Engineer: The target is a transcriptional regulator from Halobacteriales, possibly just one domain of it: MTDTDHTTEPTPEEAEYPELLLITADSQEKATEREIELAERFERGEQVPHLLNFDNPEDLRKLLTQRRLQVLRSIKNDPPMSLRRLAERLDRNPSEVVADVNLLAEYGIVYFREEGRAKAPFVPYEKITIEVDMLSAGSGRRSSASA

The starting design is a 94-residue minibinder: MKSKAEILKEAILLGYELADKGFSLEEILIRAVQLIREDLGLKPPETPEEIVERFIEAFPAEVRAFEKLAEKGKKFFFNFFSRIFQFWPVFERN

Here is the predicted structure of the unmutated complex.
Amino acid sequence: MTDTDHTTEPTPEEAEYPELLLITADSQEKATEREIELAERFERGEQVPHLLNFDNPEDLRKLLTQRRLQVLRSIKNDPPMSLRRLAERLDRNPSEVVADVNLLAEYGIVYFREEGRAKAPFVPYEKITIEVDMLSAGSGRRSSASA
Amino acid sequence: MKSKAEILKEAILLGYELADKGFSLEEILIRAVQLIREDLGLKPPETPEEIVERFIEAFPAEVRAFEKLAEKGKKFFFNFFSRIFQFWPVFERN
Repeated sequence: MTDTDHTTEPTPEEAEYPELLLITADSQEKATEREIELAERFERGEQVPHLLNFDNPEDLRKLLTQRRLQVLRSIKNDPPMSLRRLAERLDRNPSEVVADVNLLAEYGIVYFREEGRAKAPFVPYEKITIEVDMLSAGSGRRSSASA
Repeated sequence: MKSKAEILKEAILLGYELADKGFSLEEILIRAVQLIREDLGLKPPETPEEIVERFIEAFPAEVRAFEKLAEKGKKFFFNFFSRIFQFWPVFERN
């Protein structure tokens, strides 16, 4: 057995995804600072998450609806051979499921691999963590709650 | 001598700088490959475009996600770079 394929060509099937996707709601500047910290940990051999940042928390809520979370869990628990099969499993309109999966793929949450002539969706992450730092989330509007 | 962590960090920062100037992911990766080899003390690659094209073709979903996120003003170089940096020897060749 030779490792020439591993040393001379990218083989995405052999590249590992981290177990965790970290979703944050920070400014882009803070997200960049976090990416640098993740890079340092990654090169030390630590397990680090992938990062997806929303500088507007409303966009996060709009993306991760109850129905799209159900899609994610269904794909993760039993990866379907096709989006049509996924829609049948969920008893949903196929065009709506396709739109859900494609949007999740545009955000780098769902990925595709080839299964015959179809592209099968998969979710590489074992866990998605959503972290909102309340101290940095302010837009100048104070919390109205007094102590 | 720079560590892999320092090189990855520099590549991420280069990515942000070039993306702000309107460079495509392919153009950014070409510059990153050149930076990586310089940091390793190696000669510039003769065909950095071919190296980059192989990564882009190997990771079409990640490239598409990056480009769609960039259209939304969201740039996440670590996710993509951490995937391609797993093929470190490709950067050391040529």

Where does it sit?

Analyst: Binder helix 1 lies against the target helix carrying E35, I36 and E43. Helix 4 meets target E106, Y107 and Y111, while helix 5 reaches from target E35 to the strand at H50 and the loop around A15. All structures and outcomes here are computational estimates, and none has been measured. Each variant is compared with the parent, the best design so far.

Engineer: What does F76W do, in the loop before helix 5?

Analyst: It comes out behind in the prediction. Tryptophan packs on target L52 and N53 just as phenylalanine does, but neighboring binder F77 loses its backbone hydrogen bond to target E35. The larger ring may displace the loop.

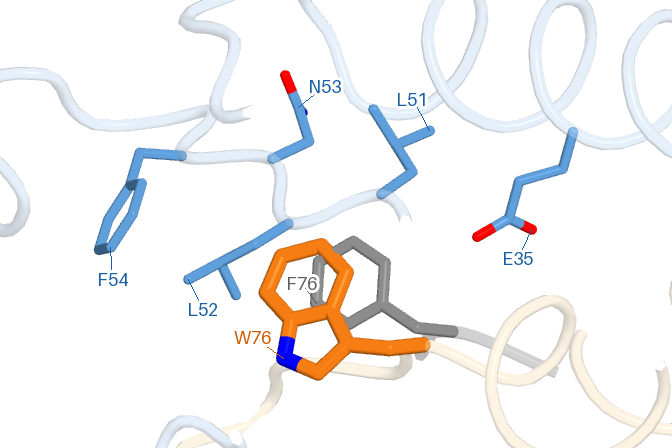
F76W near target E35 and L51 to F54, with the old side chain gray, the new one orange and target residues blue. Dashes in these pictures mark polar contacts in a single prediction; the text goes by what most predictions agree on, which may be fewer bonds.

Engineer: And K68R in helix 4, with R93E near the C-terminus?

Analyst: Computed binding drops sharply. In the parent, K68 rests on target E106 and R93 has no consistent partner. The variant cannot be placed reliably, so contacts offer no explanation and neither substitution can be singled out.

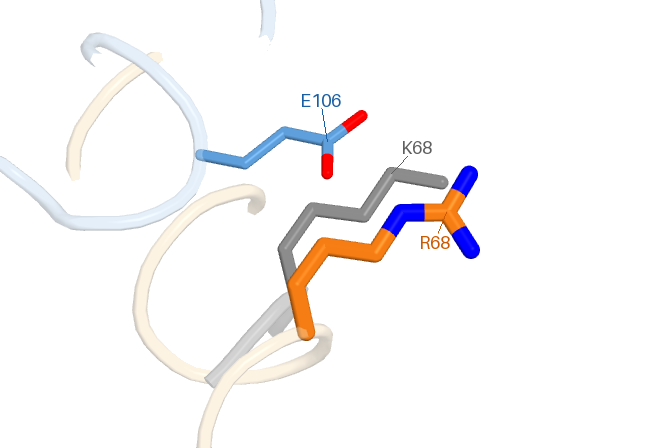
K68R beside target E106.

Engineer: What about A61Q in helix 4 together with F76S?

Analyst: The pair comes out ahead in the prediction and becomes the parent. Alanine only grazes target Y111, whereas glutamine packs on Y111 and F112 and hydrogen-bonds to the F112 backbone. Serine trades packing on target L52 and N53 for a hydrogen bond to target E35. Either new polar contact could help.

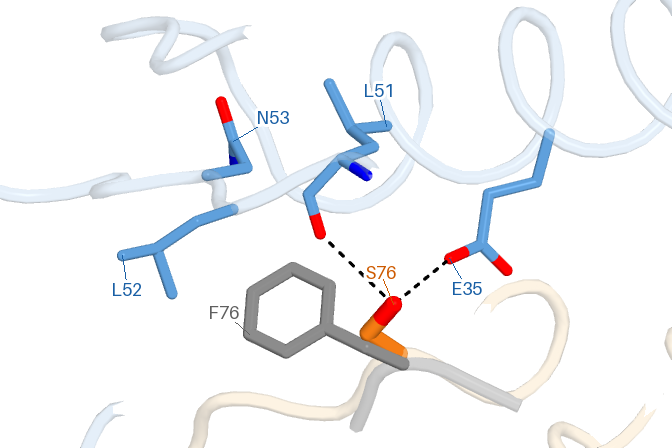
F76S with target E35, L51, L52 and N53.

Engineer: Suppose helix 5 takes F77Y and F85Y.

Analyst: That is predicted to destabilize the complex. Y77 keeps the backbone bond to target E35, and position 85 goes from brushing target E43 to packing on F42. However, binder I12 leaves target I36, and binder F55 and A58 leave target P10, perhaps outweighing the gain.

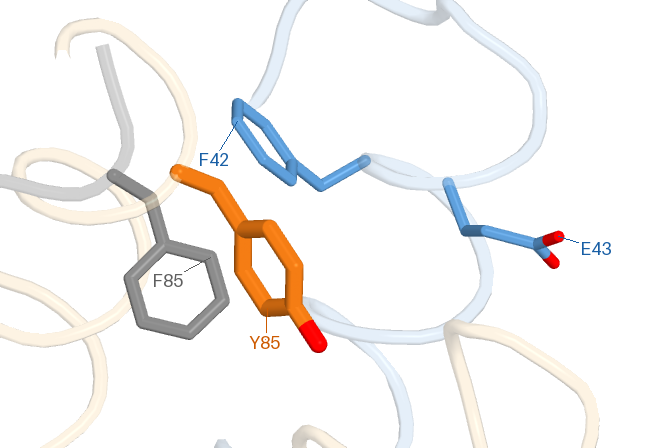
F85Y near target F42 and E43.

Engineer: How does I12E fare in helix 1?

Analyst: It is far inferior by the score. Isoleucine packs on target I36, and with glutamate no dependable pose emerges. A charge probably suits this hydrophobic contact poorly, especially beside acidic target E35.

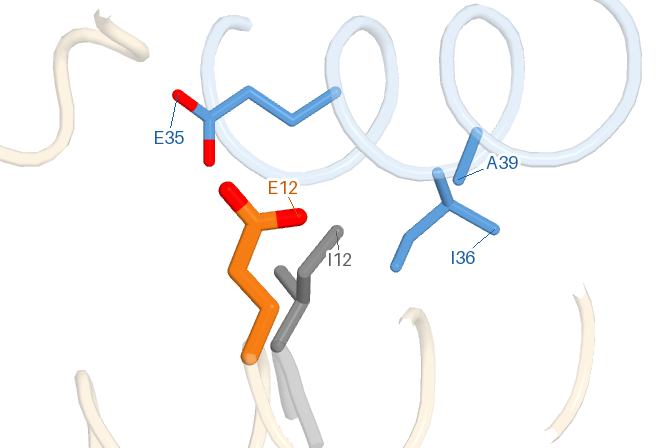
I12E, overlaid on the parent's pose, with target E35, I36 and A39.

Engineer: What about N79D in helix 5, plus F87K in the following loop?

Analyst: Together they are predicted to be very damaging. Aspartate retains asparagine's packing on target H50 and its bond to the L51 backbone. Lysine touches target E16, abandoning the ring's contacts with P10, T11 and A15. I suspect that lost packing, though the substitutions are not separated.

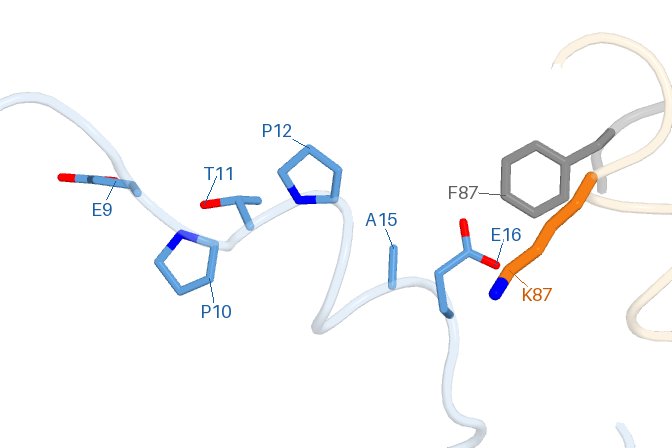
F87K with target E9 to P12, A15 and E16.

Engineer: And V90I, in helix 6?

Analyst: It is predicted to be tolerated, with no real change, so the parent stays. Valine packs on target T8 and P10, while isoleucine only skims E9 and P10. Close packing here seems dispensable.

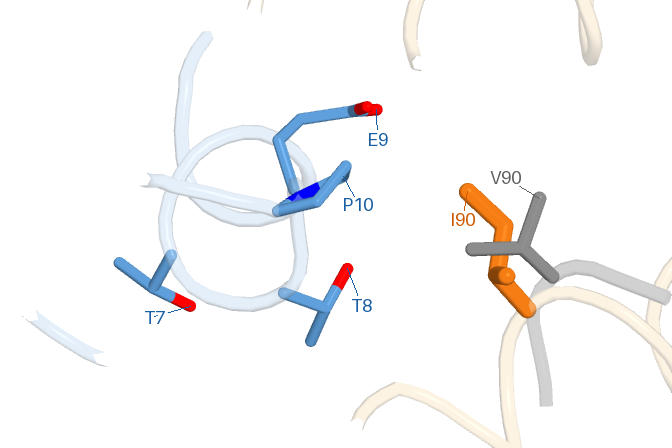
V90I alongside target T7 to P10.

Engineer: What happens with E62K in helix 4 and F77M?

Analyst: Computed binding goes down. Position 62 exchanges packing on target Y111 for a backbone hydrogen bond to target E13, and methionine 77 loses the backbone bond to target E35. Either loss could matter.

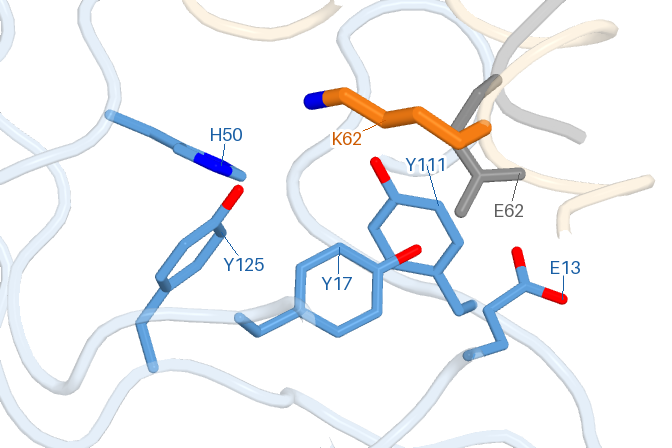
E62K with target E13, Y17, H50, Y111 and Y125.

Engineer: What does N79G do alone?

Analyst: This variant falls behind in the prediction. Asparagine packs on target H50 and bonds to the L51 backbone, while glycine hardly reaches H50. That likely removes an anchor on the strand, and glycine may also loosen the helix.

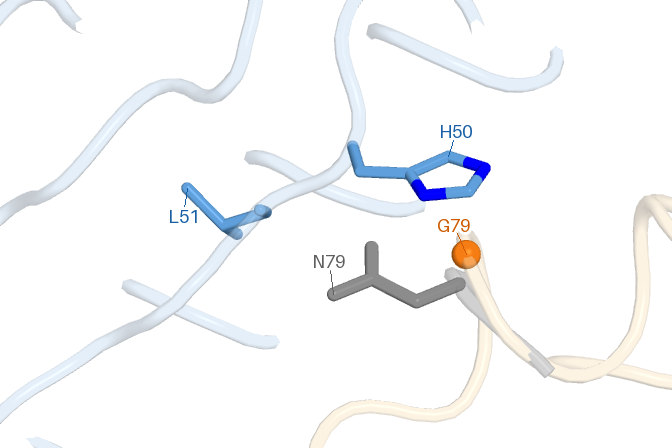
N79G beside target H50 and L51.

Engineer: How about A65V in helix 4?

Analyst: It is predicted to stabilize the complex and is carried forward. Alanine makes only glancing contact with target A105, E106 and G108, whereas valine packs on G108 and Y111. It plausibly fills the space beside the glycine, enough to offset lost polar contacts, including binder S76's bond to target E35.

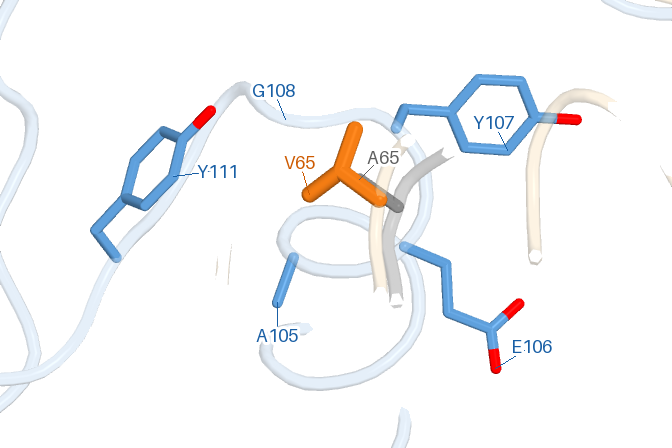
A65V with target A105 to G108 and Y111.

Engineer: And V65A combined with K72V, in the same helix?

Analyst: Computed binding falls steeply. Alanine touches target E106 in place of G108 and Y111. Valine 72 loses lysine's salt bridge to target E106 and its packing on Y107. The reversal undoes a predicted gain, and the missing lysine probably adds to the cost.

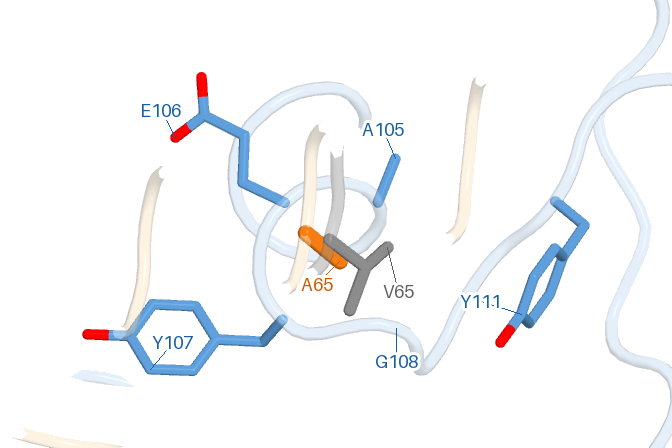
V65A with target A105 to G108 and Y111.

Engineer: What about F78L in helix 5?

Analyst: It is superior by the score and becomes the parent. Leucine keeps the backbone bond to target E35 and the packing on E35, L38, A39 and V48, giving up F42. Binder S3 and S76 gain hydrogen bonds to target E43 and E35, and binder K74 gains a salt bridge to target D59. The smaller side chain may let the surroundings settle.

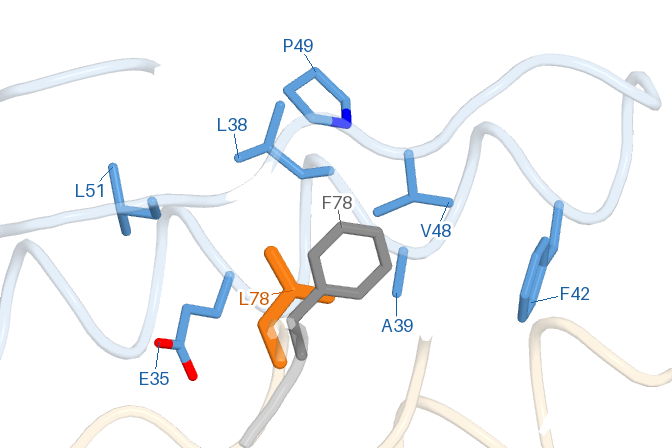
F78L among target E35, L38, A39, F42, V48, P49 and L51.

Engineer: And S82P, further along that helix?

Analyst: The prediction puts it far behind. Serine packs on target V48, but proline holds no lasting contact. Binder L78 also loses V48, and binder R83 loses its bond to the target A15 backbone. Proline lacks a backbone NH and likely distorts the helix.

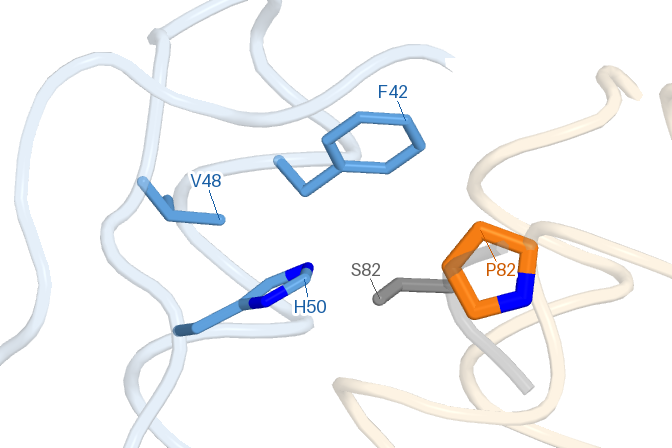
S82P near target F42, V48 and H50.

Engineer: Suppose F66Q in helix 4 comes with L78F.

Analyst: Computed binding is about level, and the parent is kept. Neither residue at 66 holds onto the target, and phenylalanine 78 makes the same contacts as leucine. F66Q might mask a cost, but leucine's advantage looks less certain.

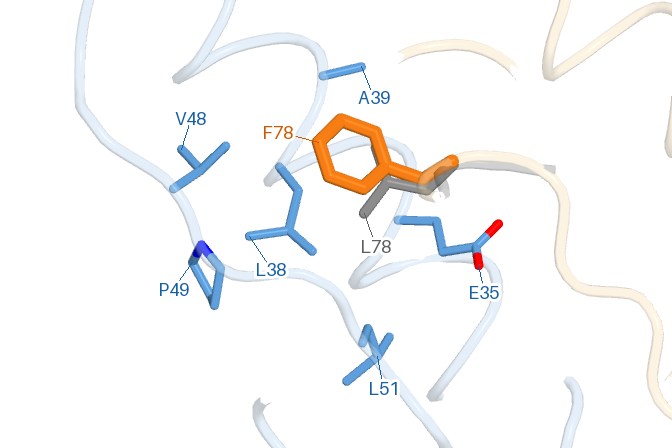
L78F among target E35, L38, A39, V48, P49 and L51.

Engineer: What does L69V do in helix 4?

Analyst: It is predicted to be highly damaging. Leucine packs on target L52 and Y107, while valine merely brushes E106 and Y107. It appears too short to span that hydrophobic patch.

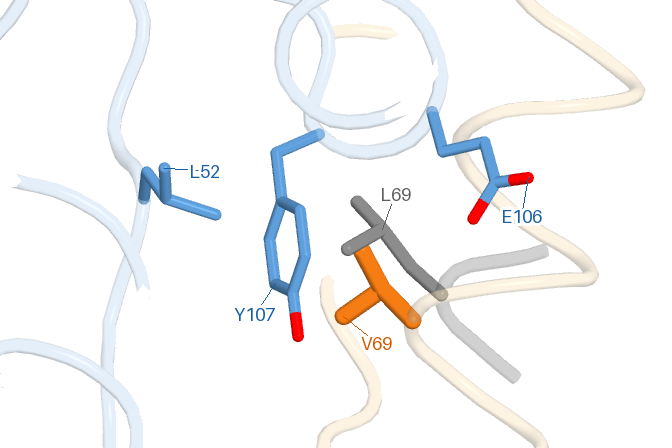
L69V with target L52, E106 and Y107.

Engineer: And E62I?

Analyst: It is inferior by the score. Glutamate hydrogen-bonds to target Y17 and packs on Y111. Isoleucine scarcely meets either, and its side chain cannot accept a hydrogen bond.

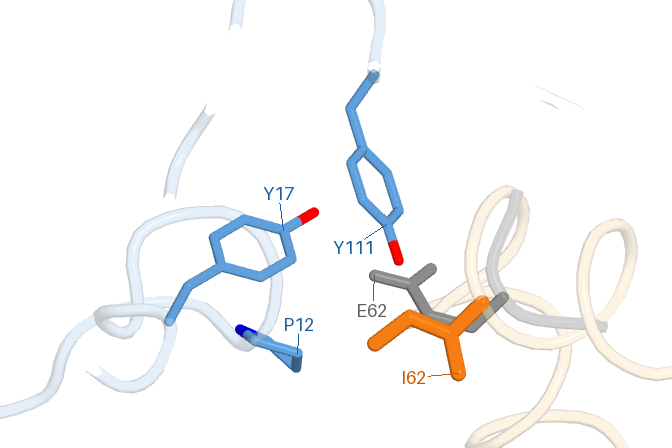
E62I with target P12, Y17 and Y111.

Engineer: Which design is best overall?

Analyst: The one carrying A61Q, A65V, F76S and F78L, which comes out far ahead of the start in the prediction, with a confidently modelled interface: MKSKAEILKEAILLGYELADKGFSLEEILIRAVQLIREDLGLKPPETPEEIVERFIEAFPQEVRVFEKLAEKGKKSFLNFFSRIFQFWPVFERN

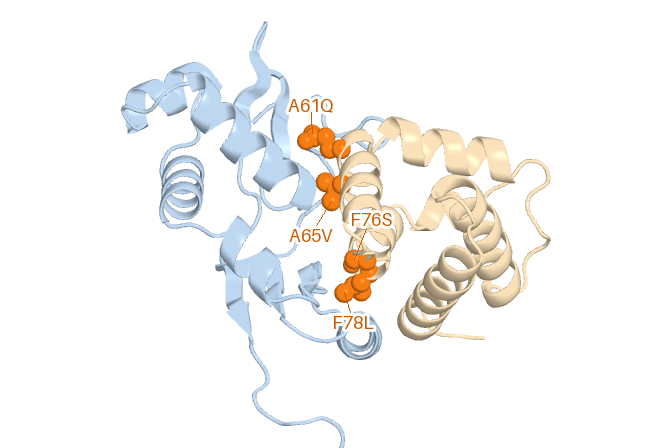
The whole final complex, with the target pale blue, the binder pale orange and side chains that differ from the start as orange spheres.

Engineer: So what does this target want from a binder?

Analyst: The predictions favor hydrophobic side chains sized to their patches: isoleucine at 12 against target I36, valine at 65 against target G108 and Y111, and leucine at 69 across target L52 and Y107. At 78, leucine or perhaps phenylalanine covers target L38, A39 and V48.

Around these, they favor glutamate at 62 for target Y17 and Y111, and asparagine at 79 for the target L51 backbone. Evidence from paired substitutions also supports glutamine at 61, lysine at 72 near target E106, serine at 76 near target E35, and phenylalanine at 87 against target P10 and A15.

They disfavor an acidic residue at 12, lysine or isoleucine at 62, valine at 69, tryptophan at 76, and glycine at 79 or proline at 82 within helix 5.